Student: The target is a CdiI C-terminal domain-containing protein from Actinomycetes.

Target sequence: MTFLVVVEGDAGGWGIDRDALTDEIRSRWADVVIDPAHRSAVRSLIWEVESANGSGEAYLHVHEDGTCLYIDLWVEDAIWLATVFRRLTPRDIELVFCDEGYAFDVRLQAGTAEEDLTDLVNAAG

Starting nanobody: QLQLVESGGGLVQAGGSMRLSCAASRNLRPFSVGWHRQAPGKQRELVAKIYGGGTDYADSVKGRFTISRDNTKNTVYLQMNSLKVEDTAVYYCAAYTISGLFYYWGQGTQVTVSS

Here is the predicted structure of the unmutated complex.
Amino acid sequence: MTFLVVVEGDAGGWGIDRDALTDEIRSRWADVVIDPAHRSAVRSLIWEVESANGSGEAYLHVHEDGTCLYIDLWVEDAIWLATVFRRLTPRDIELVFCDEGYAFDVRLQAGTAEEDLTDLVNAAG
Amino acid sequence: QLQLVESGGGLVQAGGSMRLSCAASRNLRPFSVGWHRQAPGKQRELVAKIYGGGTDYADSVKGRFTISRDNTKNTVYLQMNSLKVEDTAVYYCAAYTISGLFYYWGQGTQVTVSS
């Protein structure tokens, strides 16, 4: 299952700070591989992650311009990464945590902790 | 699930203009969005697509049709100018993910161009 963190409404020209997000990801997982193989590296940055829950990846894509993060990780790791994205996003920008098929869709409020988001995801499912 | 609703179709004279709207029930940022059309007796064809910072058009509509997106309204538009009788079709909005495993269709809106 692919998870998404996506801006709702107007981003006002804002997009995620790539370096800040990379620093957070590297602080959590020791063996993060960054794959710039996509020739549009500014818009398509891939983090390959090996966590205790399993291997996977997260990426920004050309369509999102830093306003949509794709997360192909175990749900617990995806939840952590979503809370990081929320923390790096201005409080007045609305974010949603969802899956690619929109089977669930929960609002990421500023200050949401992992436990809170876990509860919201479970209640939505 | 994502729901798409087209509007703005109708009857128009050749040479005229018309604007179609595709309103989405959810955020369209994760999706590429396209307008397709199906004329009587023909297969459905892609007319225009919008993705990231780019657009793409079928040769038959280049210079006449413009696709645009308003993410604050979760809406995609098709501005159709210099309409021709051969533009007569049911126009469908479609949204699909980067993976292409998921895509959604609207119900369609009829555009009829009279000579």

Tutor: All structures and effects on binding here are computed, resting on a prediction model's assessment of the interface and not on measurement.

Student: Numbering sequentially along each chain, what does I98V in the binder's CDR3 do? The isoleucine rests against target H61 and Y70.

Tutor: Predicted affinity is essentially unchanged, so the starting design remains the incumbent. Valine keeps Y70 and trades H61 for target V42, R43 and Y59. This largely aromatic patch seems to accept either branched hydrophobic side chain.

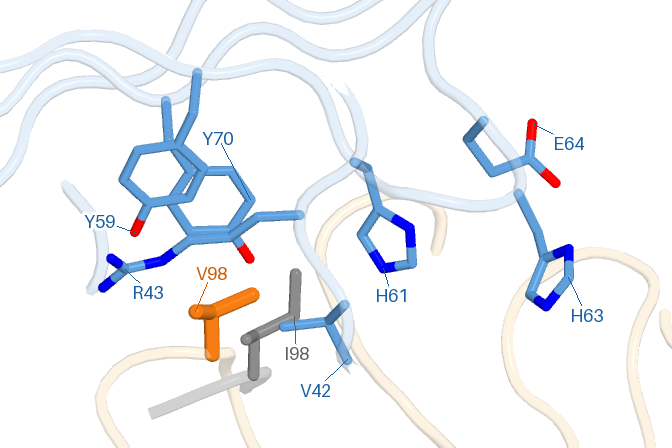
Binder I98V near target Y59, H61 and Y70, with the old side chain gray, the new one orange and target residues blue. Throughout, dashed lines are the polar contacts of just the one model drawn; some don't hold up in repeat predictions, and the text doesn't count them.

Student: In CDR1, R29 lies against target V6 and V7 and hydrogen bonds to the backbone of V7 and G9. What about R29L?

Tutor: Predicted affinity decreases sharply, and the mutation is dropped. The model cannot place this variant reliably. Leucine is shorter and its side chain donates no hydrogen bonds, so it probably cannot hold the target backbone as arginine does.

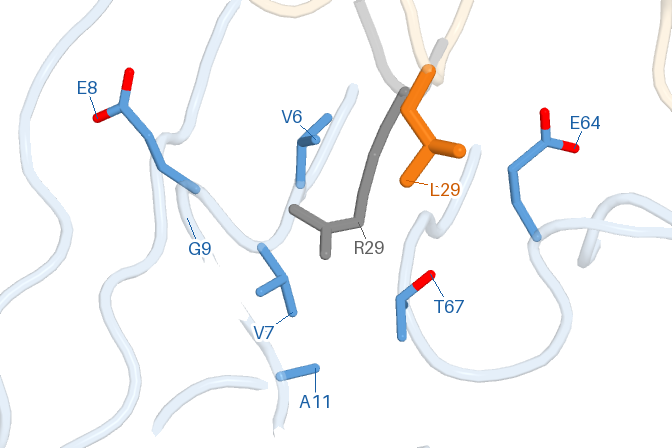
Binder R29L with target V6, V7 and G9.

Student: And R26W? That CDR1 arginine touches target Y102 and forms a salt bridge with D105.

Tutor: There is no real change in predicted affinity, and R26 stays. Tryptophan still meets target Y102, but the salt bridge goes, as do binder N27's backbone bond to Y102 and binder P30's contact with target C68. The charge pair appears dispensable.

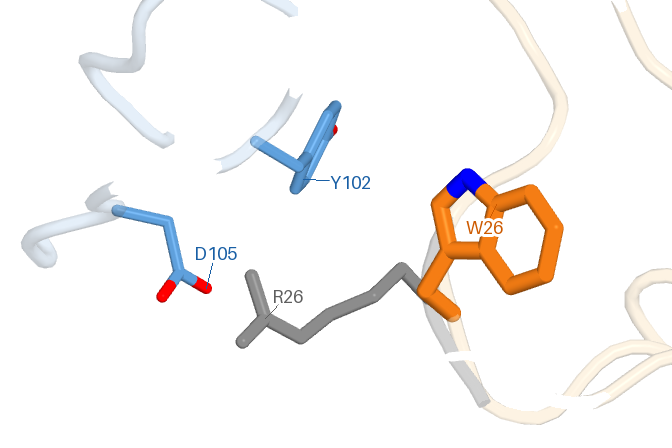
Binder R26W beside target Y102 and D105.

Student: N27W+R29T changes the backbone-binding R29 along with N27, which contacts target E8 and hydrogen bonds to E8, Y102 and the V7 backbone. How does it fare?

Tutor: It brings a large decrease in predicted affinity, so the incumbent stands. No dependable binding arrangement emerges. A bulky ring at 27 and a short side chain at 29 could each disrupt CDR1's hydrogen bonds, and this variant cannot separate them.

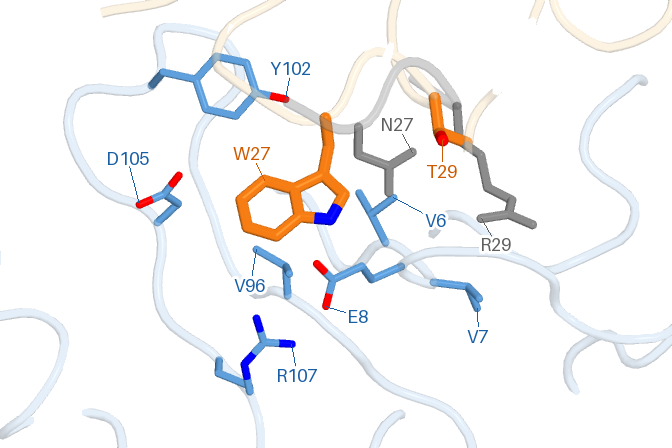
Binder N27W+R29T with target V6, V7, E8 and Y102.

Student: What happens with F31R+G52H? Binder F31 sits against target Y102, while G52 in CDR2 only grazes target H63.

Tutor: Predicted affinity decreases steeply, and neither mutation is kept. The placement is too uncertain to give contacts. Replacing an aromatic contact with a charge may hurt, as may crowding the glycine site.

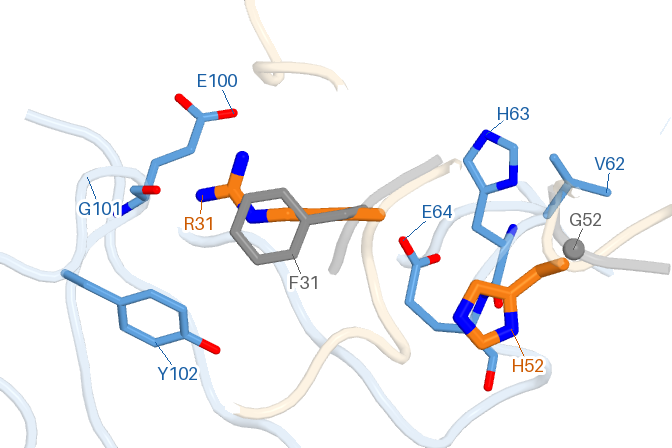
Binder F31R+G52H, laid onto the incumbent's pose, with target H63, E64 and Y102.

Student: Y51 in CDR2 leans on target H63. What does Y51F do?

Tutor: Predicted affinity increases, making this the incumbent. The ring now meets target H61, while binder T97 loses its hydrogen bond to target E100. Removing the hydroxyl may let the ring settle better against the target's strand, with no polar group to satisfy.

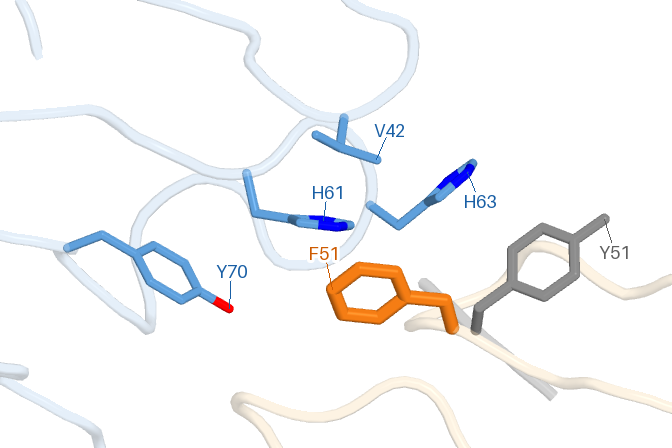
Binder Y51F near target H61, H63 and Y70.

Student: How about R29I+I98L? R29 holds the target backbone at V7 and G9, and I98 now touches target V42, Y59, H61 and Y70.

Tutor: The pair decreases predicted affinity and is set aside. Leucine keeps the same partners, but I29 retains only target V6, and binder N27 loses its hold on E8. That points to position 29 as the likelier cause, although neither mutation is isolated.

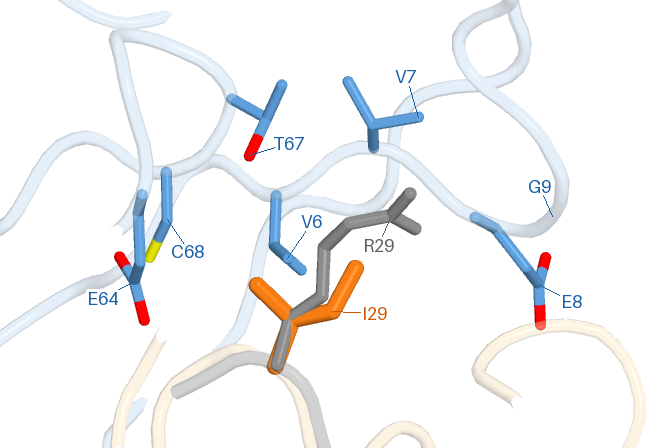
Binder R29I with target V6, V7, E8 and G9.

Student: The binder's own F102, in CDR3, lies over target E100 and G101. Does F102Y matter?

Tutor: Predicted affinity holds about level, so phenylalanine stays. Tyrosine covers the same residues, suggesting that the ring makes the contact and the hydroxyl adds little.

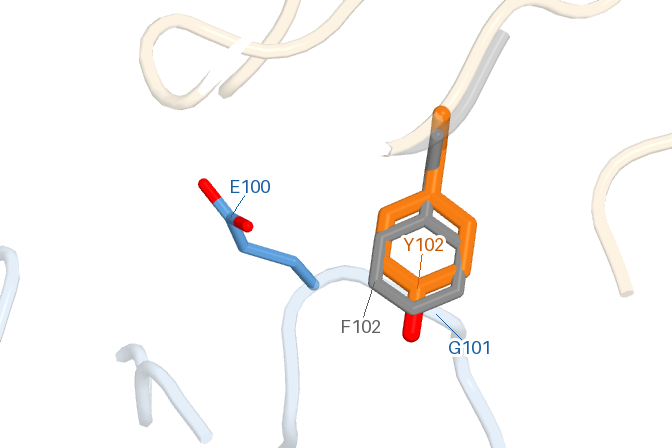
Binder F102Y beside target E100 and G101.

Student: P30 in CDR1 nestles among target L4, V6 and C68, and its backbone hydrogen bonds to Y70. What follows from P30L?

Tutor: A large decrease in predicted affinity follows, and proline is retained. Leucine keeps L4 and the Y70 bond but exchanges V6 and C68 for target Y102, while binder F51 gains target H63. Proline's compact ring probably fits this hydrophobic patch better and may also fix the loop's shape.

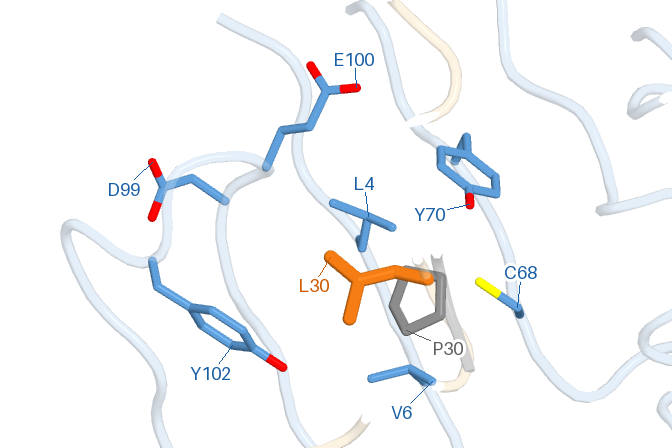
Binder P30L with target L4, V6, C68, Y70 and Y102.

Student: What about N27D+G52A? N27 bonds to target V7, E8 and Y102, and G52 brushes target H63 and E64.

Tutor: Predicted affinity decreases greatly, leaving the incumbent in place. The model finds no convincing way to dock the variant. Aspartate removes a hydrogen bond donor and puts negative charge beside target E8, a plausible penalty, but the alanine may contribute too.

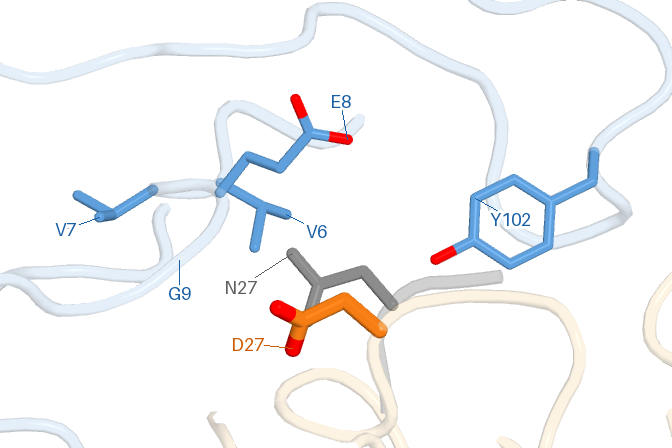
Binder N27D near target V7, E8 and Y102.

Student: G52S+G54A replaces two CDR2 glycines. Both skim target H63, and G52 also skims E64. What is the result?

Tutor: Predicted affinity stays about the same, and the glycines remain. Both new side chains touch H63, and serine hydrogen bonds to its backbone. Small residues apparently fit here, but the added contacts bring no clear benefit.

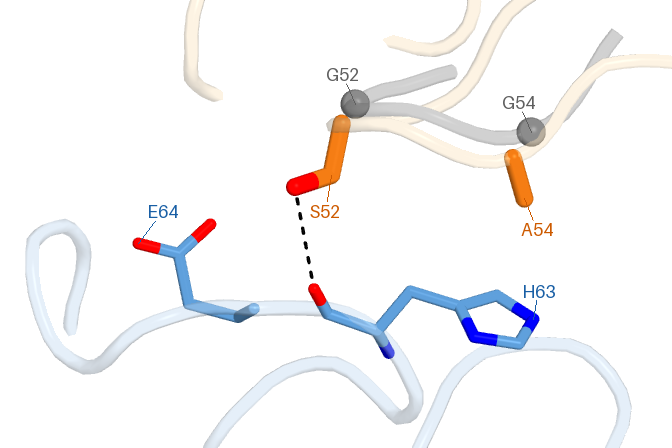
Binder G52S+G54A with target H63 and E64.

Student: Between them, G53 also makes only faint contact with target H63. What does G53T give?

Tutor: It increases predicted affinity and joins Y51F in the incumbent. The backbone of T53 hydrogen bonds to the backbone of target H63. Since that bond uses no side-chain atoms, threonine may help by favoring a loop shape that aligns the two chains.

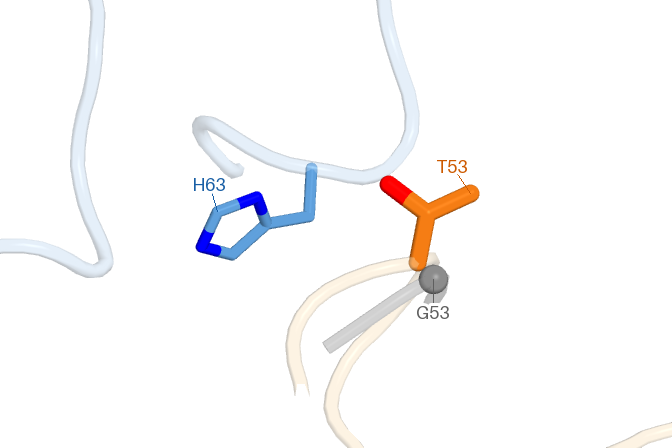
Binder G53T beside target H63.

Student: On this incumbent, I98 contacts target Y59, H61 and Y70. How does I98V behave here?

Tutor: Predicted affinity hardly moves, so the variant is not adopted. Valine keeps Y59 and Y70 and gives up H61, while binder F51 picks up target E64. Isoleucine's extra carbon seems to matter little.

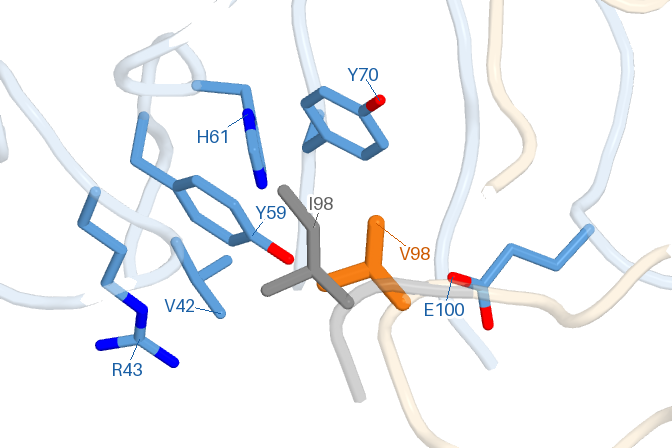
Binder I98V with target Y59, H61 and Y70.

Student: And G52T+I98W, with the glycine at the edge of target H63 and E64 and the isoleucine on that same aromatic patch?

Tutor: Here predicted affinity decreases, and the incumbent is unchanged. T52 touches target E64 and D65. W98 keeps H61 and Y70 but loses Y59, and binder F51 comes off H61. Tryptophan may be too large for the patch, or threonine may shift CDR2; either could be responsible.

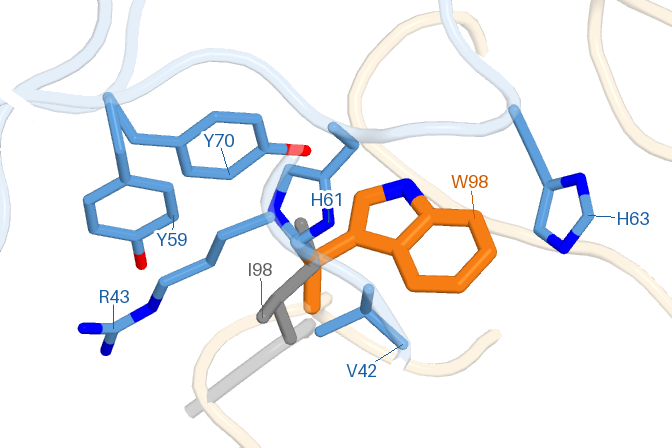
Binder I98W among target Y59, H61 and Y70.

Student: R29N puts a polar amide where arginine lies along target V6 and V7 and bonds to the V7 and G9 backbone. What happens?

Tutor: The decrease in predicted affinity is large, so arginine stays. Asparagine merely grazes target E64 and T67. Binder N27 loses its bond to E8, and framework T72 leaves target D10. Polarity alone seems insufficient: like leucine, isoleucine and threonine, asparagine lacks arginine's reach and charged tip.

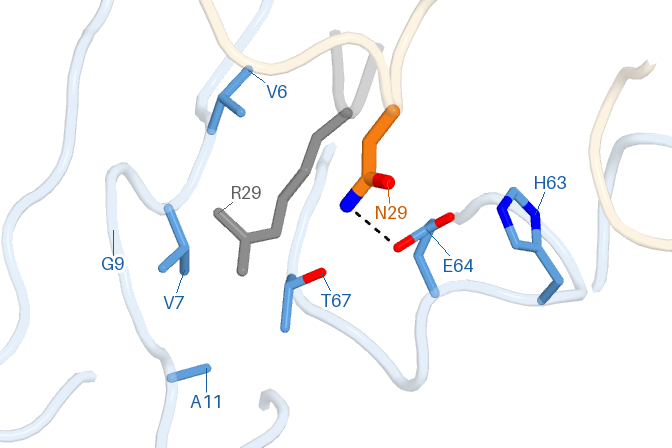
Binder R29N with target V6, V7, G9, E64 and T67.

Student: What about T97S+I98V in CDR3? T97 rests on target E100, and I98 on Y59, H61 and Y70.

Tutor: Predicted affinity increases, and both mutations enter the incumbent. S97 still touches E100, and V98 keeps Y59 and Y70. The backbones of binder V98 and S99 gain hydrogen bonds to E100, though binder N27 no longer packs against target E8. Since I98V alone is neutral on the same background, T97S probably makes the difference, by itself or together with valine. Smaller side chains may let the loop's backbone approach the glutamate.

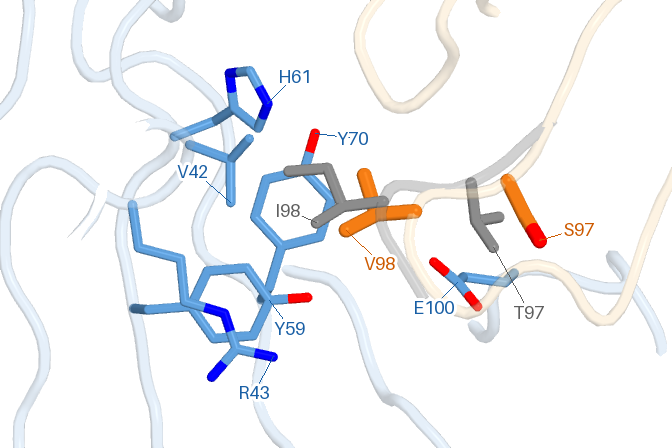
Binder T97S+I98V with target Y59, Y70 and E100.

Student: Which design comes out best overall?

Tutor: The one carrying Y51F+G53T+T97S+I98V. Its predicted affinity is far above that of the start, and its interface is modelled with confidence.

Its sequence: QLQLVESGGGLVQAGGSMRLSCAASRNLRPFSVGWHRQAPGKQRELVAKIFGTGTDYADSVKGRFTISRDNTKNTVYLQMNSLKVEDTAVYYCAAYSVSGLFYYWGQGTQVTVSS

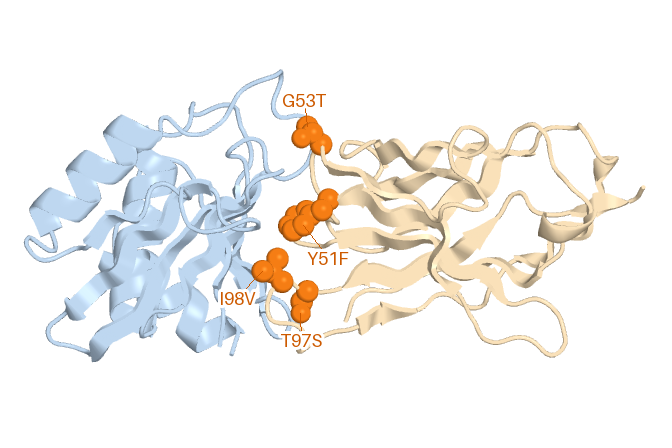
The whole final complex, with the target pale blue, the binder pale orange and side chains that differ from the start as orange spheres.

Student: So what does this target want from a binder?

Tutor: In CDR1, the predictions favor arginine at 29, reaching the backbone of target V7 and G9, and proline at 30, seated on target L4, V6 and C68. They also support keeping asparagine at 27 beside target V7 and an aromatic residue at 31 against target Y102, though that evidence comes only from paired mutations.

In CDR2, they favor phenylalanine at 51 against target H61 and threonine at 53 for backbone pairing with H63. In CDR3, they favor serine at 97 with a modest hydrophobic residue at 98, covering target Y59 and Y70 while the loop backbone bonds to E100. Binder position 26 tolerates tryptophan, 102 tolerates tyrosine, and 52 and 54 accept serine and alanine together, all without predicted gain.

The clearest things to avoid are shorter, uncharged side chains at binder position 29 and leucine in place of proline at 30. With less certainty, the predictions also argue against acidic or bulky residues at 27, arginine at 31, larger residues at 52 and tryptophan at 98.